The target is the large ribosomal RNA subunit accumulation protein YceD, from unclassified Alcaligenaceae.

Target sequence: MGEHEGREQQGEPRFSGGSVDVWDLARLRRTLRGKVALRGLSRLLDGLPAQPDREVDWQLAGETDSLGRRHLTLRAHAVVTLECQRCLGPLDLPLDVENRLQLVETEAELETEEQVDDDPDAPDCVAGSAHFDALSLVEDELILALPYVPKHEVCPSLPKPLEAAEDNDTGRPSPFAVLAELKKD

Starting minibinder sequence: MLERAMRELRRAGRGKISYLEAFRIIDAMEREGLDLSRREIRELFRRYGAPKEFRSFMRYYRRYKRRRQ

The predicted pose of the binder on its target:
């Protein structure tokens, strides 16, 4: 049964799919660890500068609490190159994410849980599966961690004029992909 | 703007939205001054043949709105 692809290979573990039985992970309270090539996370990288050859470290821990509710805790670390919105040069941003998600049994339960998502204390939910796509979840959480207005603390390529060009562009949605910038406007 | 962003949405994913796609949709809504409800956004994604992407977009959109406060 080749449900787990690529993970147990060579010295730097890489896998392309990350098919995981998260019900067993939660029941057995196990932790799965892995690495994935950053360049393979196409949803995250869409619109970002070219990335060096980097890996993302990730961890998925399953839990079952005393009420029988099942959870996943996802942790991930990545370094992603963004475009600084102050100087337009490259900015390497470390991302450290941690999110605890409650497992629900069906997509219909996700619809119900989404209707309470305006509550900041409501648990974040995900439908469980014996063939759960762990890498898609890693990518989701990294996307959610990206800043709107990426910028250096001190831009290496700019002089320091009067003030840094107002440290905020608060009125603009960000982050800019290179494609969204300098369209002749 | 929003219509174009929605038409291009399908090229990116298999039920999940990319970072750029989400940004373009949000940017279009802001530039057009649209304050759509959750139901209106769900119908928008359904109308453009992308009902699966709705959930992933909403996670991003809620994060975006929280940060703007």
């Amino acid at each position: 049964m080749g449900e787990h692809e690529g993970r147990e290979q060579q010295g730097e573990p890489r896998f392309s799919g990350g098919s995981v039985d998260v019900w067993d992970l939660a029941r057995l309270r196990r932790t799965l660890r892995g690495k994935v090539a950053l360049r393979g996370l196409s949803r995250l990288l869409d619109g970002l500068p070219a990335q060096p050859d980097r890996e993302v470290d990730w961890q998925l821990a399953g839990e079952t609490d005393s009420l029988g509710r099942r959870h996943l805790t996802l942790r991930a670390h990545a370094v992603v190159t963004l475009e600084c919105q102050r100087c337009l040069g490259p900015l390497d941003l470390p991302l450290d994410v941690e999110n605890r998600l409650q497992l629900v049994e069906t997509e219909a339960e996700l619809e119900t849980e989404e209707q309470v998502d305006d509550d900041p204390d409501a648990p974040d939910c995900v439908a469980g599966s014996a063939h759960f796509d762990a890498l898609s979840l890693v990518e989701d959480e990294l996307i959610l961690a990206l800043p709107y207005v990426p910028k250096h603390e001190v831009c290496p390529s700019l002089p320091k004029p009067l003030e840094a060009a107002e440290d905020n562009d608060t009125g603009r949605p960000s982050p800019f992909a290179v494609l969204a910038e300098l369209k002749k406007d | 703007m929003l219509e174009r962003a929605m038409r291009e949405l399908r090229r990116a994913g298999r039920g999940k939205i990319s970072y750029l796609e989400a940004f373009r949709i949000i940017d279009a809504m802001e530039r057009e001054g649209l304050d759509l409800s959750r139901r209106e956004i769900r119908e928008l994604f359904r109308r453009y043949g992308a009902p699966k992407e709705f959930r992933s977009f909403m996670r991003y959109y809620r994060r975006y709105k929280r940060r703007r406060q």

All structures and effects described here come from computation, and none has been measured in an experiment.

## Lys16Leu

The first mutant, Lys16Leu, is predicted to bind more weakly than the starting design, which serves as the reference until a mutant improves on it. Lys16 sits in a binder loop, where it forms a salt bridge with the target's Asp140 and a hydrogen bond with its Ser136, despite lying near the target's positive Arg43. Leucine instead rests against target residues Asp140, Ile143 and Leu144, and the binder docks differently. The new hydrophobic contacts apparently fail to replace the polar ones, so Lys16 stays.

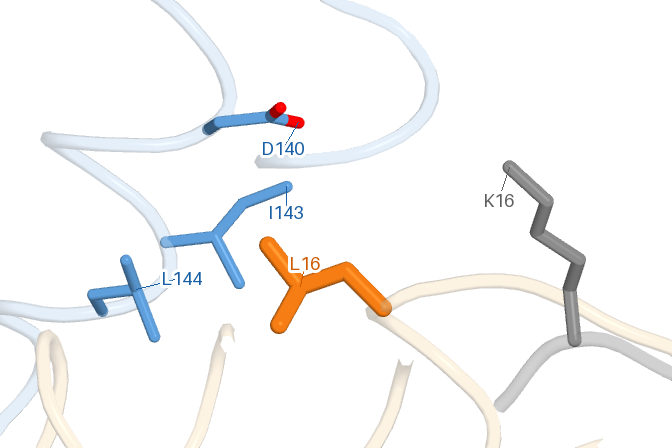
Lys16Leu beside target Asp140, Ile143 and Leu144 (blue), with the old side chain in gray, the new one in orange and the old binder laid onto the new pose. These views use one predicted model apiece and draw its polar contacts as dashes; the text follows the consensus of the predictions, so the two can differ.

## Leu20Lys

With Leu20Lys, computed binding goes down sharply. Leu20, in the binder's second helix, lies against the target's Asp46 and Gly47. A lysine near an aspartate sounds attractive, but this mutant cannot be placed reliably on the target, so there are no new contacts to explain the loss.

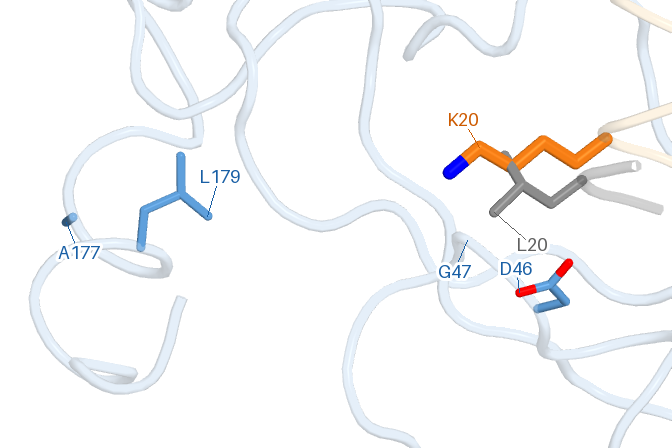
Leu20Lys with target residues Asp46, Gly47, Ala177 and Leu179.

## Arg55Glu

Arg55Glu is predicted to be very harmful. From the binder's fourth helix, Arg55 leans on target Leu110 and donates a hydrogen bond to the backbone of target Cys125. With glutamate, no dependable binding mode emerges. Glutamate cannot donate that bond, and its negative charge probably suits this acidic part of the target poorly.

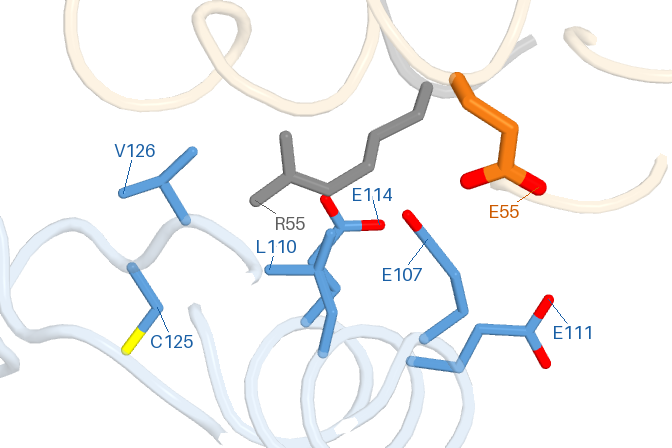
Arg55Glu among target residues Glu107, Leu110, Glu111, Glu114 and Cys125.

## Ala22Asn

Predicted affinity increases with Ala22Asn, and this mutant becomes the reference. Ala22, in the binder's second helix, has no consistent contact with the target, while the larger asparagine just grazes target Ile143. So light a touch does not really explain the gain.

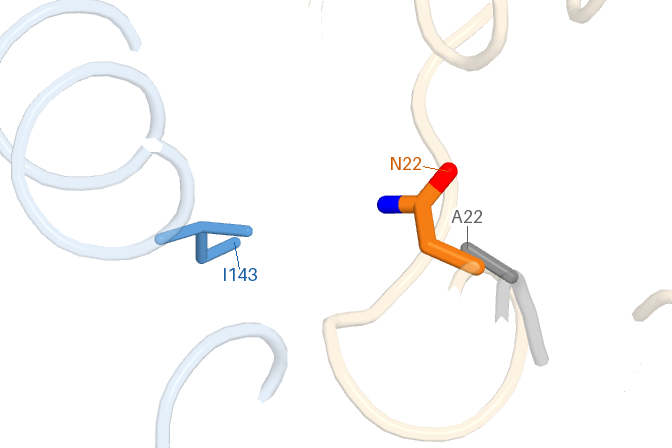
Ala22Asn next to the target's Ile143.

## Tyr64Pro

Tyr64Pro is predicted to bind much more weakly than the new reference. Tyr64, in the binder's fourth helix, rests on the target's Tyr148, whereas proline has no lasting contact. The binder shifts: its Arg67 loses hydrogen bonds to the target backbone at Leu144 and Leu146, and its Arg38 leaves target Glu114. A new salt bridge from binder Arg14 to target Asp46 does not offset this. Besides removing an aromatic ring, proline probably distorts the helix.

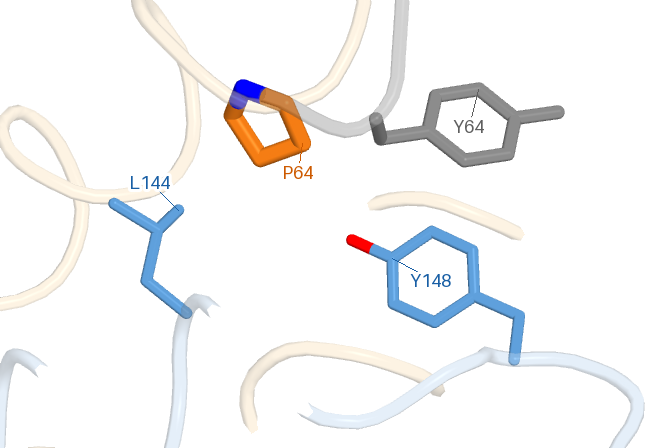
Tyr64Pro with target residues Leu144 and Tyr148.

## Tyr60Gln

Computed binding goes down steeply with Tyr60Gln. Tyr60, also in the binder's fourth helix, covers the hydrophobic pair Ile143 and Leu144 on a target helix. The mutant has no trustworthy docked position, which suggests that a flexible, polar glutamine is a poor substitute for a broad ring on this patch.

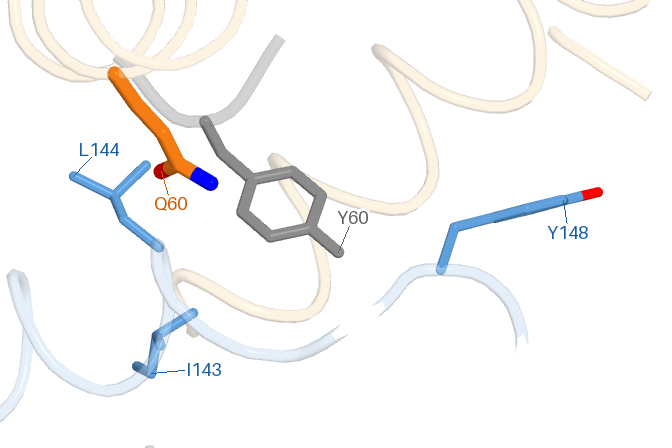
Tyr60Gln with target residues Ile143, Leu144 and Tyr148.

## Arg14Lys

Arg14Lys is predicted to be harmless, but it brings no gain and is not kept. In the reference, the binder's loop residue Arg14 forms a salt bridge with target Asp133. Lysine keeps the charge without holding on to a partner, while binder Arg38 picks up a contact with target Asp117. The original bridge seems dispensable.

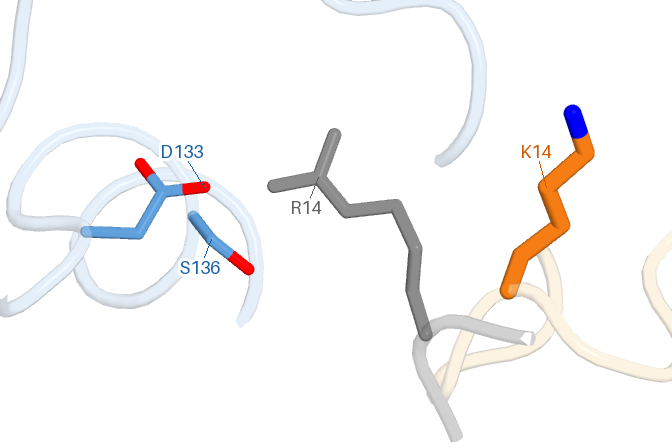
Arg14Lys near target residues Asp133 and Ser136.

## Arg59Asn

Predicted affinity decreases with Arg59Asn. Arg59 reaches from the binder's fourth helix across target Leu144 to form salt bridges with target Asp124 and Glu141. The short, neutral asparagine only brushes Leu144. This acidic site appears to call for both reach and positive charge.

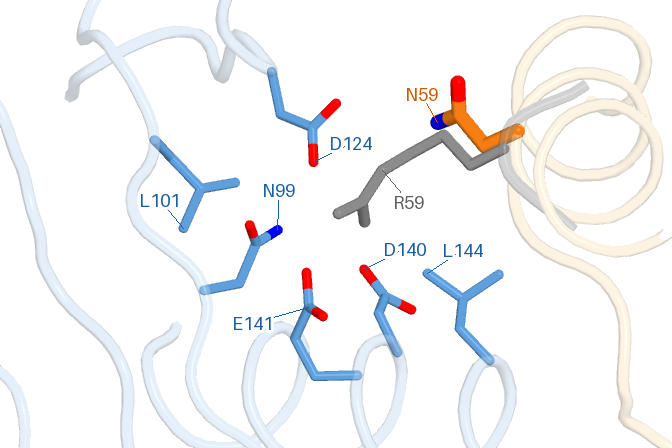
Arg59Asn with target residues including Asp124, Asp140, Glu141 and Leu144.

## Leu20Phe

Leu20Phe leaves computed binding about where it was, and the reference keeps its leucine. Phenylalanine touches the same target residues, Asp46 and Gly47, so the larger ring seems to find nothing extra to grip. Elsewhere, binder Arg38 loses its salt bridge with target Glu114 at no evident cost.

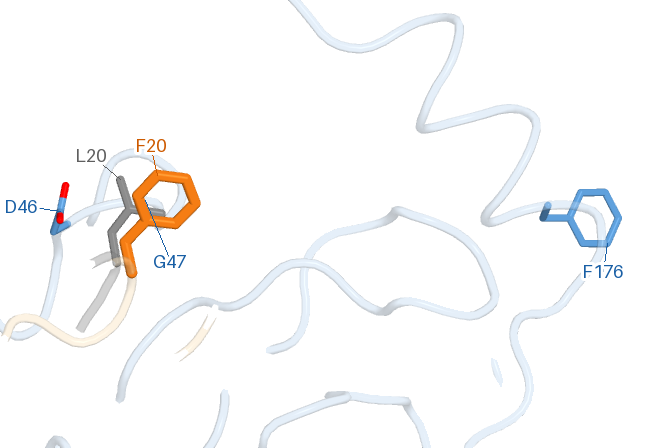
Leu20Phe with target residues Asp46, Gly47 and Phe176.

## Asp27Lys

The charge reversal Asp27Lys is predicted to be harmful. Asp27, in the binder's second helix, lightly touches target Tyr148, and lysine makes no stable contact. Elsewhere, binder Arg67 loses its hydrogen bond to the backbone of target Leu146, and binder Glu21 approaches the like-charged target Asp46, although binder Arg14 and Arg55 gain polar contacts. These mixed changes offer no single clear cause.

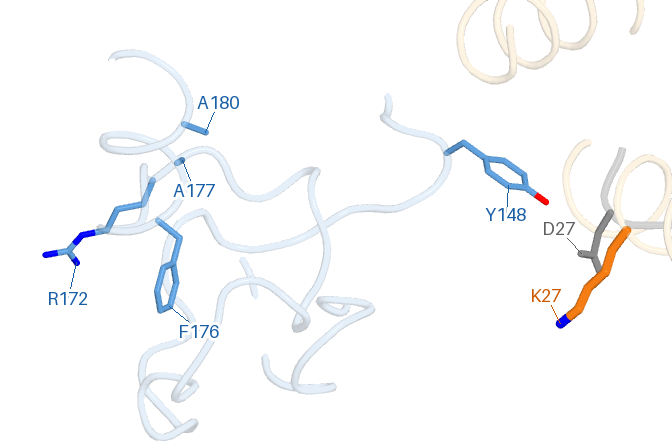
Asp27Lys with target residues including Tyr148, Arg172 and Phe176.

## Ile17Lys

With Ile17Lys, predicted affinity decreases greatly. The binder's loop residue Ile17 forms a hydrogen bond to target Arg43 through its backbone. Lysine could in principle do the same, yet the mutant's placement becomes uncertain. One possibility is that the branched, hydrophobic side chain helps hold the loop in shape.

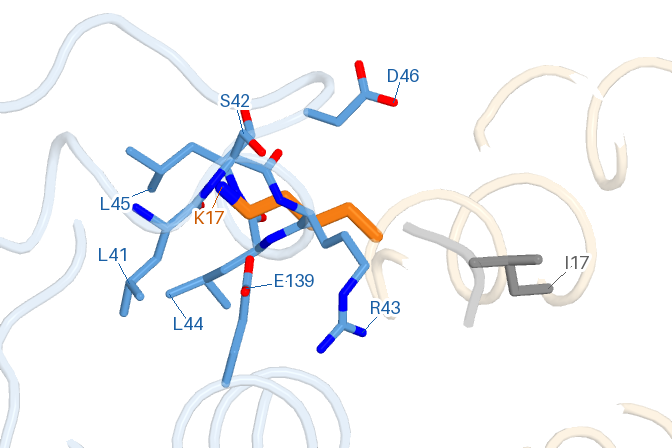
Ile17Lys, laid onto the reference's pose, with target residues including Arg43, Leu44, Asp46 and Glu139.

## Leu20Lys alongside Asn22

Made in the reference that carries Asn22, Leu20Lys is predicted to bind about as tightly as that reference, and it is not kept. Lysine lies against target Asp46 and Gly47 just as leucine does. The same edit is predicted to be very harmful in the starting design, which differs only at position 22. Perhaps Asn22 makes the binding mode more tolerant, though the contacts do not show how.

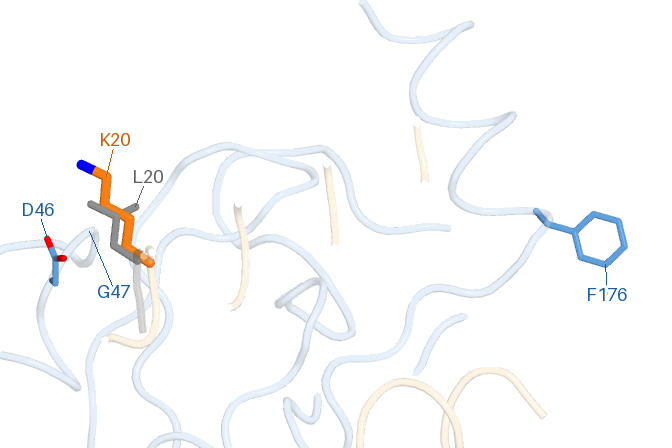
Leu20Lys with target residues Asp46, Gly47 and Phe176.

## Arg63Tyr

Predicted affinity holds steady with Arg63Tyr, so the reference is unchanged. Arg63, in the binder's fourth helix, contacts target Leu144 and forms salt bridges with target Asp124 and Glu141. Tyrosine retains only the Leu144 contact. Covering that leucine may be what matters here, since binder Arg59 engages the same acidic residues in the reference.

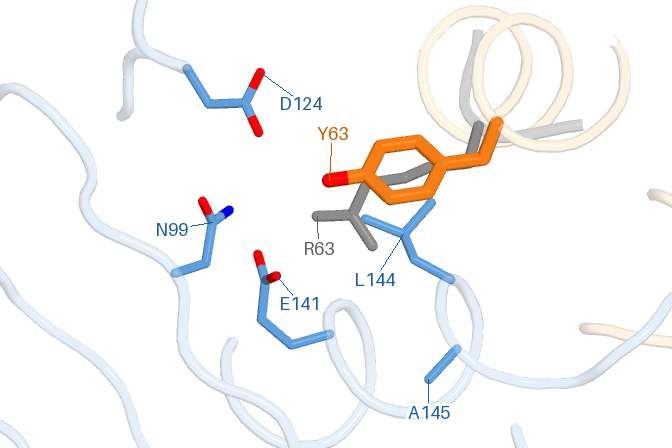
Arg63Tyr with target residues including Asp124, Glu141 and Leu144.

## Tyr60Val

Tyr60Val is predicted to bind more weakly. Where tyrosine covers target Ile143 and Leu144, valine meets target Asp140 and Leu144, with the binder in a different orientation. Together with the glutamine mutant, this suggests that hydrophobic character helps at position 60 but that a small side chain cannot do the ring's whole job.

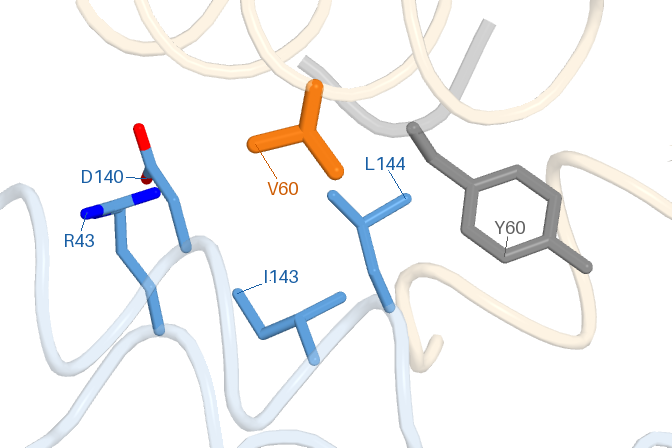
Tyr60Val with target Arg43, Asp140, Ile143 and Leu144, with the old binder laid onto the new pose.

## Arg14Leu

Computed binding is essentially unchanged by Arg14Leu, and the edit is left behind. Leucine gives up the salt bridge with target Asp133 and finds no regular partner, while binder Arg38 loses its bridge to target Glu114. With lysine and leucine both tolerated, position 14 appears not to need a charge.

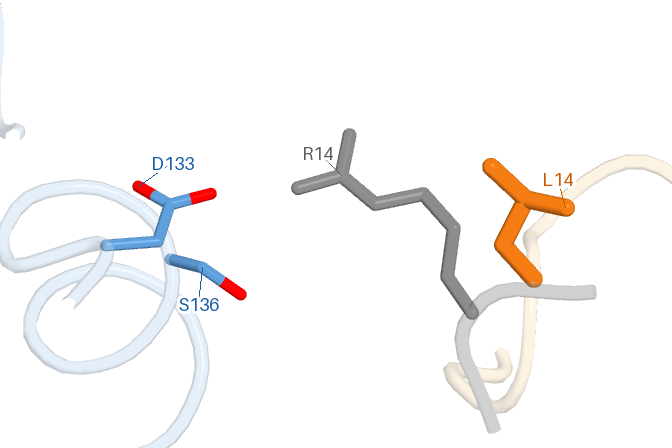
Arg14Leu near target residues Asp133 and Ser136.

## Phe23Val

Phe23Val is predicted to bind much more tightly, and the mutant, now Ala22Asn + Phe23Val, becomes the reference. Both side chains touch target Tyr148 from the binder's second helix, so the differences lie nearby. Binder Asp27 gains a hydrogen bond to that tyrosine, and binder Tyr60 gains one to the backbone of target Leu146. The smaller valine plausibly lets these neighbors settle closer, outweighing the approach of binder Glu21 to the similarly negative target Asp46.

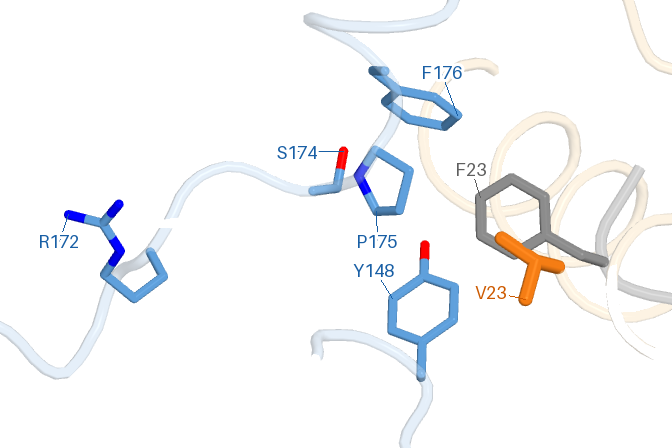
Phe23Val with target residues Tyr148, Arg172, Ser174, Pro175 and Phe176.

## Arg59Tyr

Arg59Tyr is predicted to be strongly harmful. Tyrosine still touches target Leu144 and adds a hydrogen bond to the backbone of target Cys125, but the salt bridges with target Asp124 and Glu141 disappear. As the binder shifts, its Tyr60 loses hydrogen bonds to the target backbone at Leu146 and Tyr148, and its Arg62 loses a salt bridge with target Asp117. Neither a small nor a large neutral residue replaces Arg59, which points to its charge.

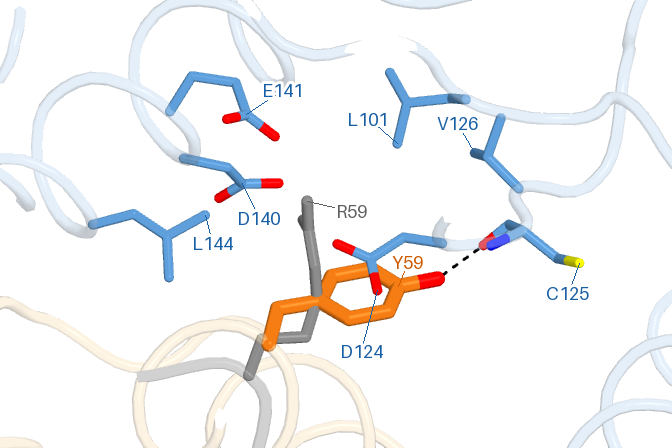
Arg59Tyr with target residues including Asp124, Cys125, Glu141 and Leu144.

## Ala50Leu

Ala50Leu makes no appreciable difference to predicted affinity and is not adopted. Neither side chain at this binder loop position engages the target consistently, which fits the outcome. A salt bridge from binder Arg42 to target Glu114 is lost without apparent penalty.

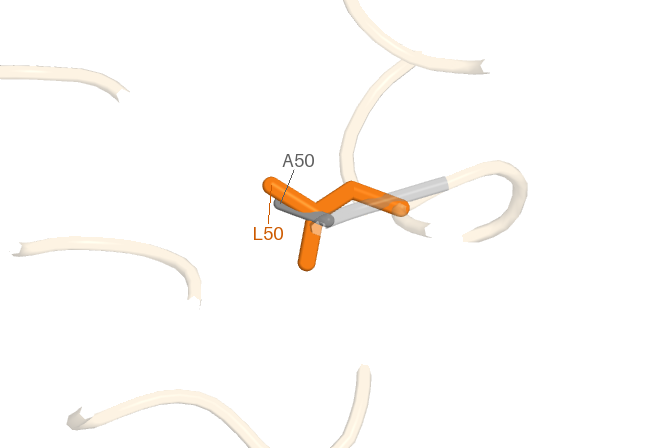
Ala50Leu, with no target residue close enough to be drawn.

## What YceD wants from a binder

The best design is Ala22Asn + Phe23Val, which has a confidently modelled interface and is predicted to bind much more tightly than the start.

Final sequence: MLERAMRELRRAGRGKISYLENVRIIDAMEREGLDLSRREIRELFRRYGAPKEFRSFMRYYRRYKRRRQ

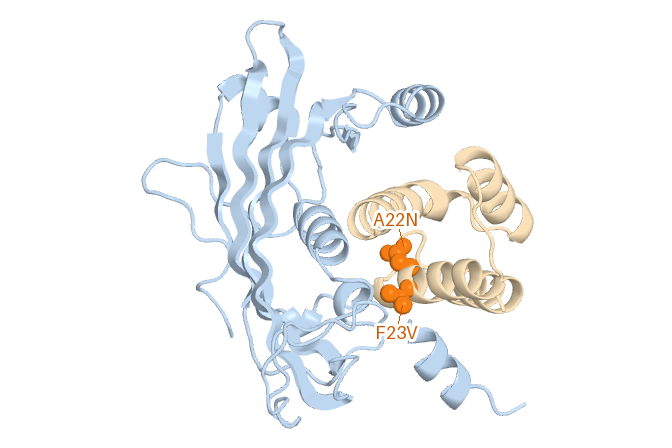
The final complex, with the target in pale blue, the binder in pale orange and the side chains changed by Ala22Asn + Phe23Val as orange spheres.

The predictions favor a binder that covers the target's largely hydrophobic stretch from Ile143 to Tyr148. On the binder, that means an aromatic Tyr60, a compact valine rather than phenylalanine at 23, and Asp27 positioned for a hydrogen bond to target Tyr148. Asparagine is preferred to alanine at 22, for unclear reasons. Binder Tyr19 also lies on this stretch, though no mutant tests it.

Around that core, the predictions favor long, positive binder side chains facing acidic surroundings: Lys16 at target Asp140, Arg55 near target Glu113, and Arg59 at target Asp124 and Glu141. The binder loop does better with isoleucine than lysine at 17. Binder positions 14, 50 and 63 tolerate the substitutions tried, as does 20 once Asn22 is present. The binder changes to avoid are removing the charge at 16 or 59, reversing it at 27 or 55, replacing the ring at 60 with something smaller, and putting proline into the helix at 64.